A leucine in a glycine-rich loop stands out at this site on the DUF6970 domain-containing protein from Dokdonella sp., offering a hydrophobic side chain among small and charged neighbours. The binder is an antibody Fv, with residues numbered sequentially along each chain. All structures, and all judgements of whether a swap helps or harms binding, come from computation rather than measurement.

Target: MKPAMTLATLFAAILAGPSACATNRPMQAEWVAQMIARFEAEPVANPPRRILRYRYRDQFVYYVPPSCCDQPSTLYDAKGKVLCAPDGGLTGRGDGRCTDFREKRSNESLVWSDVRKR

Starting design: VH: QVQLVQSGAEVKKPGSSVKVSCKASGYTFFYYFFHWVRQAPGQGLEWMGWIQQFFGAIQYNEKFKGRVTITADKSTSTAYMELSSLRSEDTAVYYCAREYKGSLYWGQGTTVTVSS VL: DIQMTQSPSSLSASVGDRVTITCKASQNIYNRLAWYQQKPGKAPKSLISSASNLQSGVPSRFSGSGSGTDFTLTISSLQPEDFATYFCQQSYFPPLTFGQGTKVEIK

Predicted structure:
């Protein structure tokens, strides 16, 4: 039985919606909230910024796709440490540290997307 | 028009450190990899590493790992490369470079001379 | 690391000559190759990206071809301002690596 999955899922769903607190974001780690605030301090990107979560290499990871064609992506561990750039950049293959990310990732979920109109 | 303007030439003693700066005018964001490459006298080009400042992605050539530190300051549009424990073979011209249209576009270079 | 080997290491040619420089990668790099020109005391200047894409402001006498492991830079009619050292660079996989250079001298 995996009781931790049930509790974590409930907290994410419950905390995402109801509060009239200072933000409309779902409850998340402090470093993720800080990153979202940094994005919201910039003009809305085209396409809009987003943060995705996956399982990869036996851990949860956070993926930030590029906002434009030649920029690298970034992958973080759950503590906010940069693991790699899995794609994009000059190489088209990011930094070469996570070339199997697309093949080996699973359990995709949206953490946040920028919903501002430009 | 984007220009990369680097700090001036330096003469250093072995065992010390050098920090080279590169100011990127006309460049609005550090969302791209920003590179450092060096060239010893009469030698080829050697990639040292890169930084993507906004997300904090950094990678070093293993040859320099432990001695090189690459940083950037978005508020001044300036990147930095610091090389520690200098040796005479670190005498080189150090270039910053930005990515554009599938290629590298380079600063003017900073000559670093390491001599006793 | 991906090794980039240029040929020749140097050459002498006359104004108007067709000049060909080759670059061989130690593994398949697809089209992830750039060419640079460097004059004495100057930073490298981008000529070609993605094996064949001419950069803005570069004269049309410069061209690039090849894919996989074998690449060529061609100057169709050498001009006095073209004497320089030319480098290839792979941008397929870090560490990014350069060929050792080809020095082109005008007779």

## Heavy 33 and 54

Heavy F33 lies against target P72, G89 and G94, while heavy F54 touches target R38, F39 and E42. How do F33->Y and F54->W affect the predicted favourability of binding?

It falls sharply, and the variant cannot be placed reliably on the target. Both side chains grow, so crowding at either position is plausible.

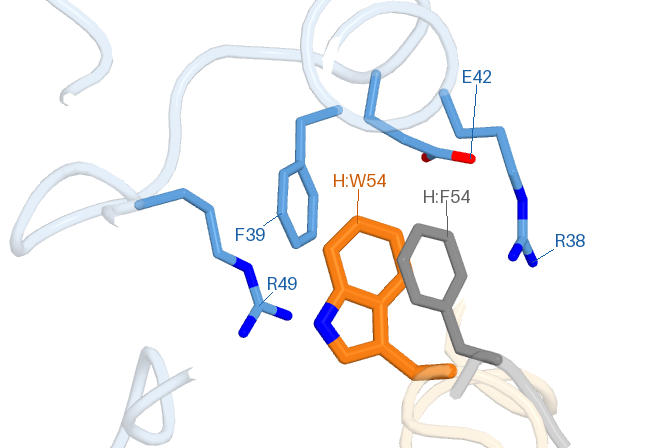
Heavy F54->W is laid onto the earlier pose near target R38, F39 and E42, with the old side chain gray, the new one orange and the target blue. Here and below, any dashes link polar atoms that lie close in one sampled model; the discussion ignores those that don't recur across predictions.

## Heavy 33 and light 93

Light F93 rests on target G96. In the model, does light F93->W, together with heavy F33->M at the target's P72 patch, tighten or loosen the complex?

It loosens it greatly, leaving no dependable pose. Methionine may be a poor substitute for a flat ring, or tryptophan may be too large.

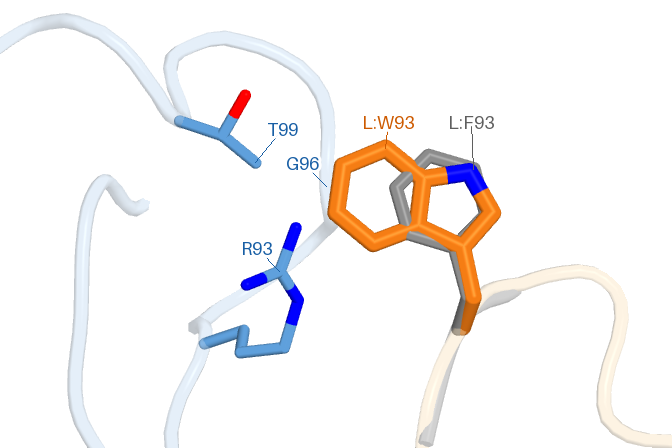
Light F93->W is laid onto the earlier pose near target R93, G96 and T99.

## Heavy 29 and light 94

Heavy F29 makes no lasting target contact, and light P94 touches target D95. What would you expect heavy F29->R and light P94->R to do to binding strength?

Probably weaken it severely, as no convincing complex forms. Arginine near aspartate looks attractive, but removing a proline, or a phenylalanine that often anchors CDR-H1, may disturb loop shape.

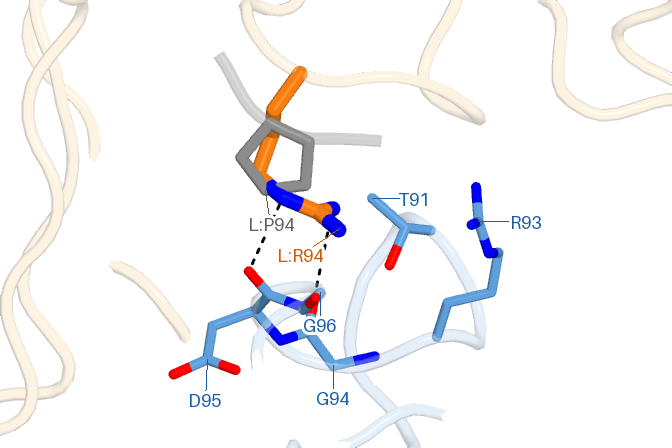
Light P94->R is shown with target R93, G94, D95 and G96.

## Heavy 104 and light 91

Heavy L104 and light S91 both touch target L90. Is binding predicted to become more favourable with heavy L104->S and light S91->L?

No, it becomes far less so, and the pose is uncertain. Moving hydrophobic bulk across the pocket may leave a gap on one side and crowd the other.

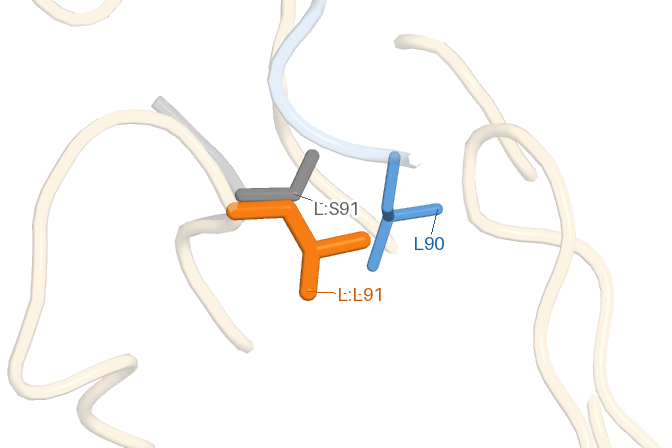
Light S91->L is laid onto the earlier pose beside target L90.

## Heavy 29 and 57

Heavy A57 grazes target V82, while heavy F29 stays off the interface. Do A57->W and F29->R tighten or loosen the modelled complex?

They loosen it drastically, with no trustworthy placement. Tryptophan may not fit, though F29->R, shared with the previous arginine variant, could explain both results.

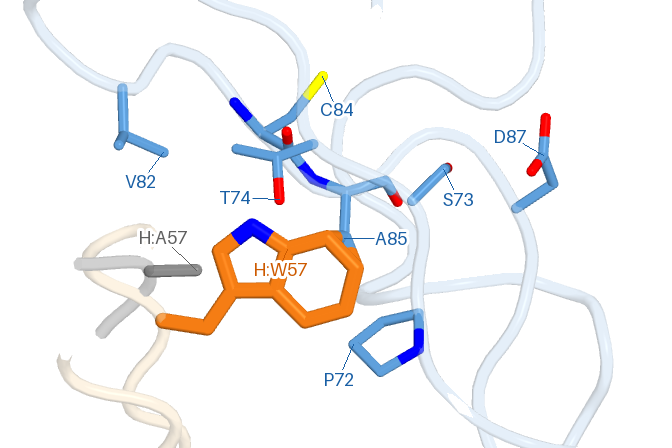
Heavy A57->W is shown with target residues including T74, V82 and A85.

## Heavy 31 and light 91

Heavy Y31 leans on target Q71, and light S91 on target L90. What should heavy Y31->R and light S91->T do to binding?

Probably strengthen it, and both enter the working design. Each keeps its partner, although heavy R31 sits near the like charge of target R38. The pose shifts: heavy Y32 gains a hydrogen bond to target Q71, heavy F54 meets target T74, and heavy W50 trades target G94 and D95 for T91. Threonine may fill space beside the leucine where a larger residue might crowd it, but neither swap can be credited alone.

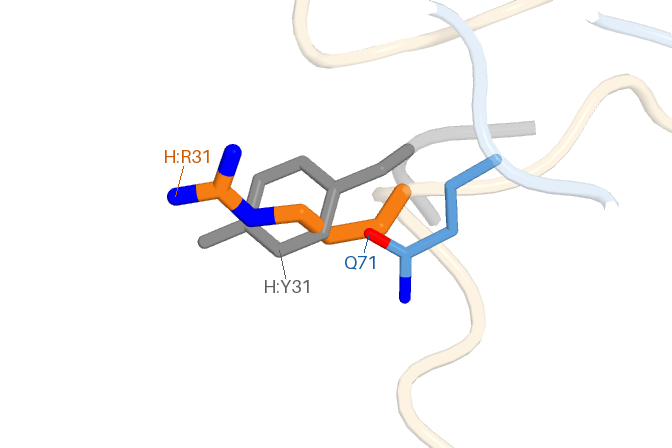
Heavy Y31->R is shown beside target Q71, with the old binder laid onto the new pose.

## Heavy 102

The backbone of heavy G102 hydrogen-bonds to target D70. How does G102->A affect the computed favourability of binding?

It goes up, and the working design keeps the alanine. The same hydrogen bond remains, so the contacts do not explain the gain. Alanine restricts backbone motion and may steady CDR-H3 in its bound shape.

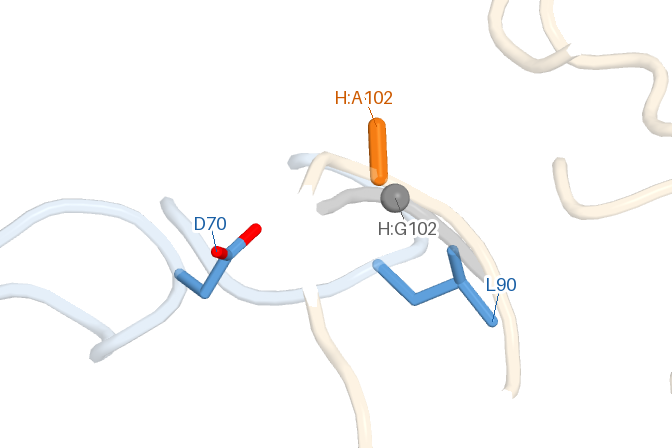
Heavy G102->A is shown with target D70 and L90.

## Heavy 99 and light 96

Heavy E99 touches target L90 and hydrogen-bonds to its backbone, while light L96 meets target T91. Does the modelled complex tighten or loosen with heavy E99->R and light L96->I?

It loosens so much that no pose can be trusted. The charge reversal is the likelier cause, since arginine cannot accept a hydrogen bond as glutamate does, but isoleucine's different branching could contribute.

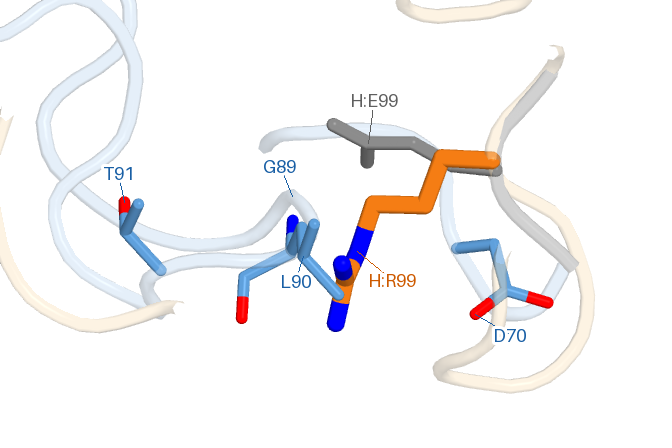
Heavy E99->R is laid onto the earlier pose near target D70, G89, L90 and T91.

## Heavy 55 and light 93

Heavy F55 now covers target P72, T74, V82, C84 and A85, with a backbone hydrogen bond to target R97. Light F93 lies on target R93. What would you expect from heavy F55->T and light F93->I?

Probably stronger binding, and both join the working design. Heavy T55 retains only target V82 and the backbone bond, light I93 stays on target R93, and heavy A57 reaches target D95. Smaller side chains may let the loops settle more comfortably, though their separate contributions are unknown.

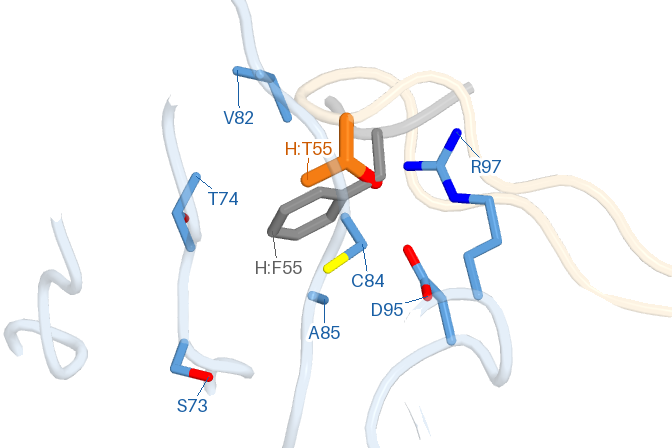
Heavy F55->T is shown with target residues including T74, V82, A85 and R97.

## Heavy 100

Heavy Y100 only brushes target D70. How does Y100->H affect the predicted favourability of binding?

It is essentially unaffected, so tyrosine stays. Histidine makes the same marginal contact, suggesting that neither ring contributes much.

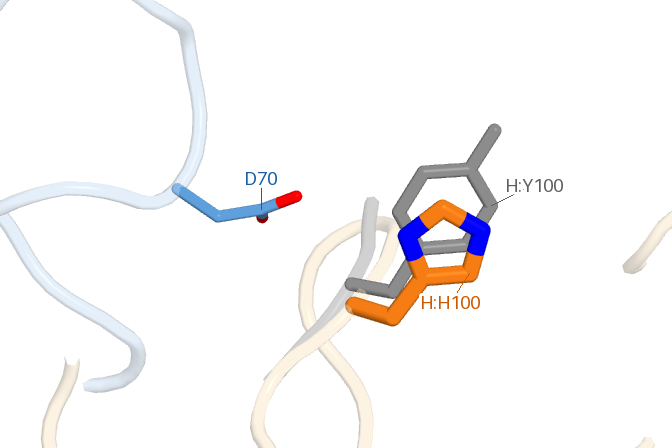
Heavy Y100->H is shown beside target D70.

## Heavy 33 and 103

Heavy F33 spans target P72, G89, G94 and D95, and heavy S103 skims target L90. Do F33->S and S103->H tighten or loosen the modelled complex?

They loosen it greatly. Neither new residue holds on to the target, and heavy R31 and Y32 lose packing against target Q71 and D70, respectively. New contacts elsewhere do not compensate. Losing the ring probably leaves a gap, although histidine may also interfere.

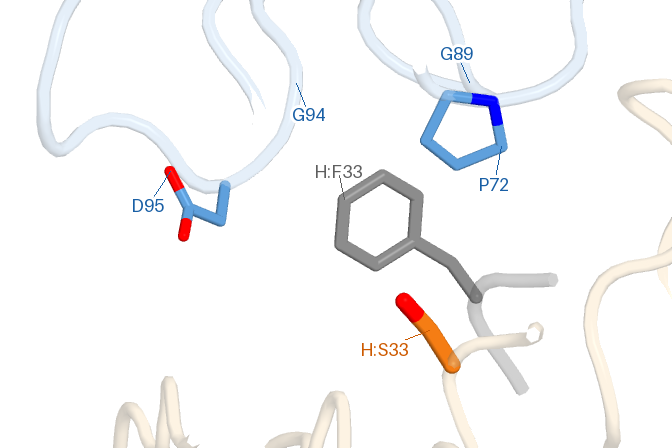
Heavy F33->S is shown with target P72, G89, G94 and D95.

## Heavy 56 and light 30

Heavy G56 is just within reach of target R97, and light Y30 has no regular partner. What should heavy G56->A and light Y30->G do to binding?

Probably nothing, and neither is kept. Both positions remain peripheral. Light R32 gains a hydrogen bond to the target L90 backbone while light I93 leaves target R93, changes that may offset each other.

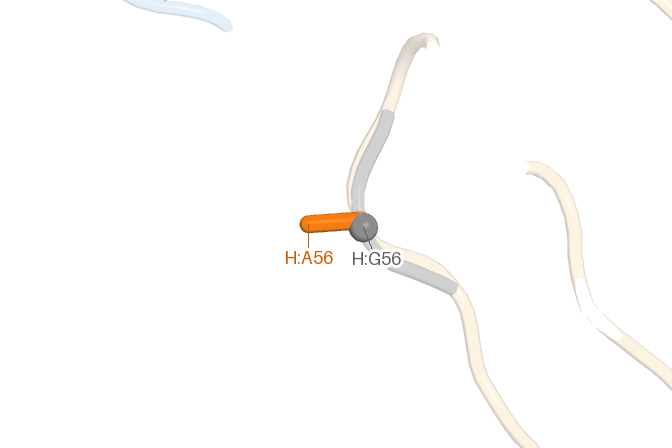
Heavy G56->A is shown with no target residue close enough to draw.

## Heavy 99

Heavy E99 lies against target L90 and bonds to its backbone. How does E99->D affect the computed favourability of binding?

It goes down, so glutamate stays. Aspartate keeps that bond and also touches target G89, but heavy A102 loses its hydrogen bond to target D70. The shorter side chain may pull CDR-H3 out of position, suggesting that reach matters as well as charge.

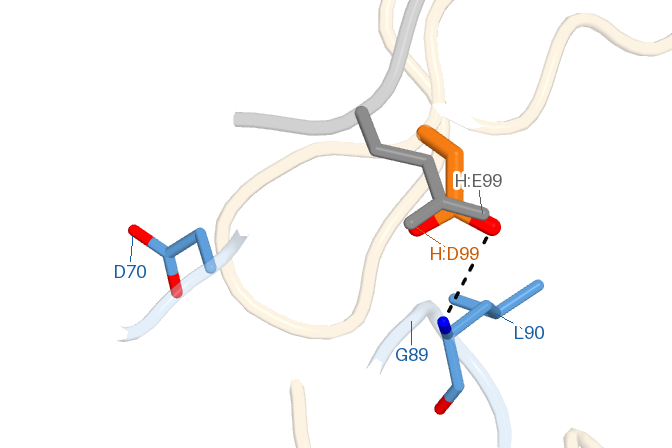
Heavy E99->D is shown with target D70, G89 and L90.

## Heavy 28 and 54

Heavy T28 grazes target Q71, and heavy F54 rests on target T74. Do T28->D and F54->I tighten or loosen the modelled complex?

Neither, and the working design stands. Heavy D28 makes no lasting contact, and heavy I54 only skims target T74 and V82. Heavy R31 gains a salt bridge with target E42 but exchanges one like-charged neighbour, target R38, for another, R49. Gains and losses may cancel.

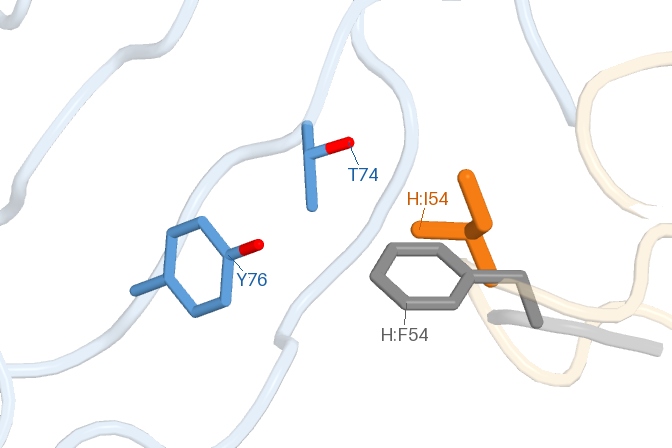
Heavy F54->I is shown with target T74 and Y76.

## Heavy 57 and light 91

Heavy A57 touches target D95, and light T91 touches target L90. What would you expect of heavy A57->G and light T91->S?

Probably little change in binding, and neither is adopted. Serine still meets the leucine, while glycine makes only faint contact with target D95 and R97. Heavy T55 gains a hydrogen bond to target D95, perhaps compensating. Threonine at light 91 therefore seems dispensable in this setting.

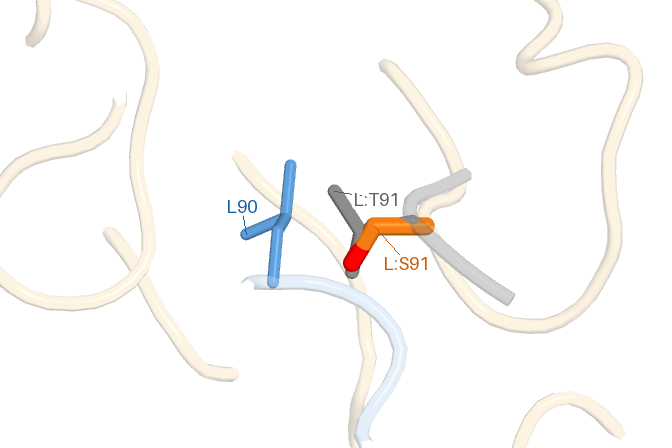
Light T91->S is shown beside target L90.

## What this target wants

The best design carries heavy Y31->R, F55->T and G102->A with light S91->T and F93->I. It is predicted to bind far better than the start, with a confidently modelled interface.

Final design: VH: QVQLVQSGAEVKKPGSSVKVSCKASGYTFFRYFFHWVRQAPGQGLEWMGWIQQFTGAIQYNEKFKGRVTITADKSTSTAYMELSSLRSEDTAVYYCAREYKASLYWGQGTTVTVSS VL: DIQMTQSPSSLSASVGDRVTITCKASQNIYNRLAWYQQKPGKAPKSLISSASNLQSGVPSRFSGSGSGTDFTLTISSLQPEDFATYFCQQTYIPPLTFGQGTKVEIK

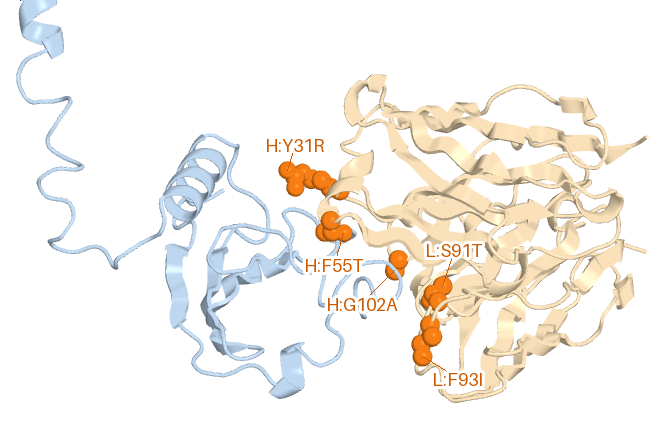
The final complex is shown with the target pale blue, the binder pale orange and the changed side chains as orange spheres.

The predictions favour enclosing target L90 with glutamate at heavy 99, leucine at heavy 104 and a small serine or threonine at light 91. They favour phenylalanine at heavy 33 over target P72 and the glycine-rich loop, although every replacement came with a second swap. Target D70 and Q71 are held by the CDR-H3 backbone and heavy Y32, with alanine preferred to glycine at heavy 102.

Toward the edges, heavy T55 and light I93 together outperform phenylalanines in the model, while heavy 28, 54, 56 and 100 and light 30 tolerate some change. The predictions argue against shortening or reversing the charge of heavy E99 and, less certainly because the swaps were paired, against arginine at heavy 29 or light 94 and tryptophan at heavy 54, heavy 57 or light 93.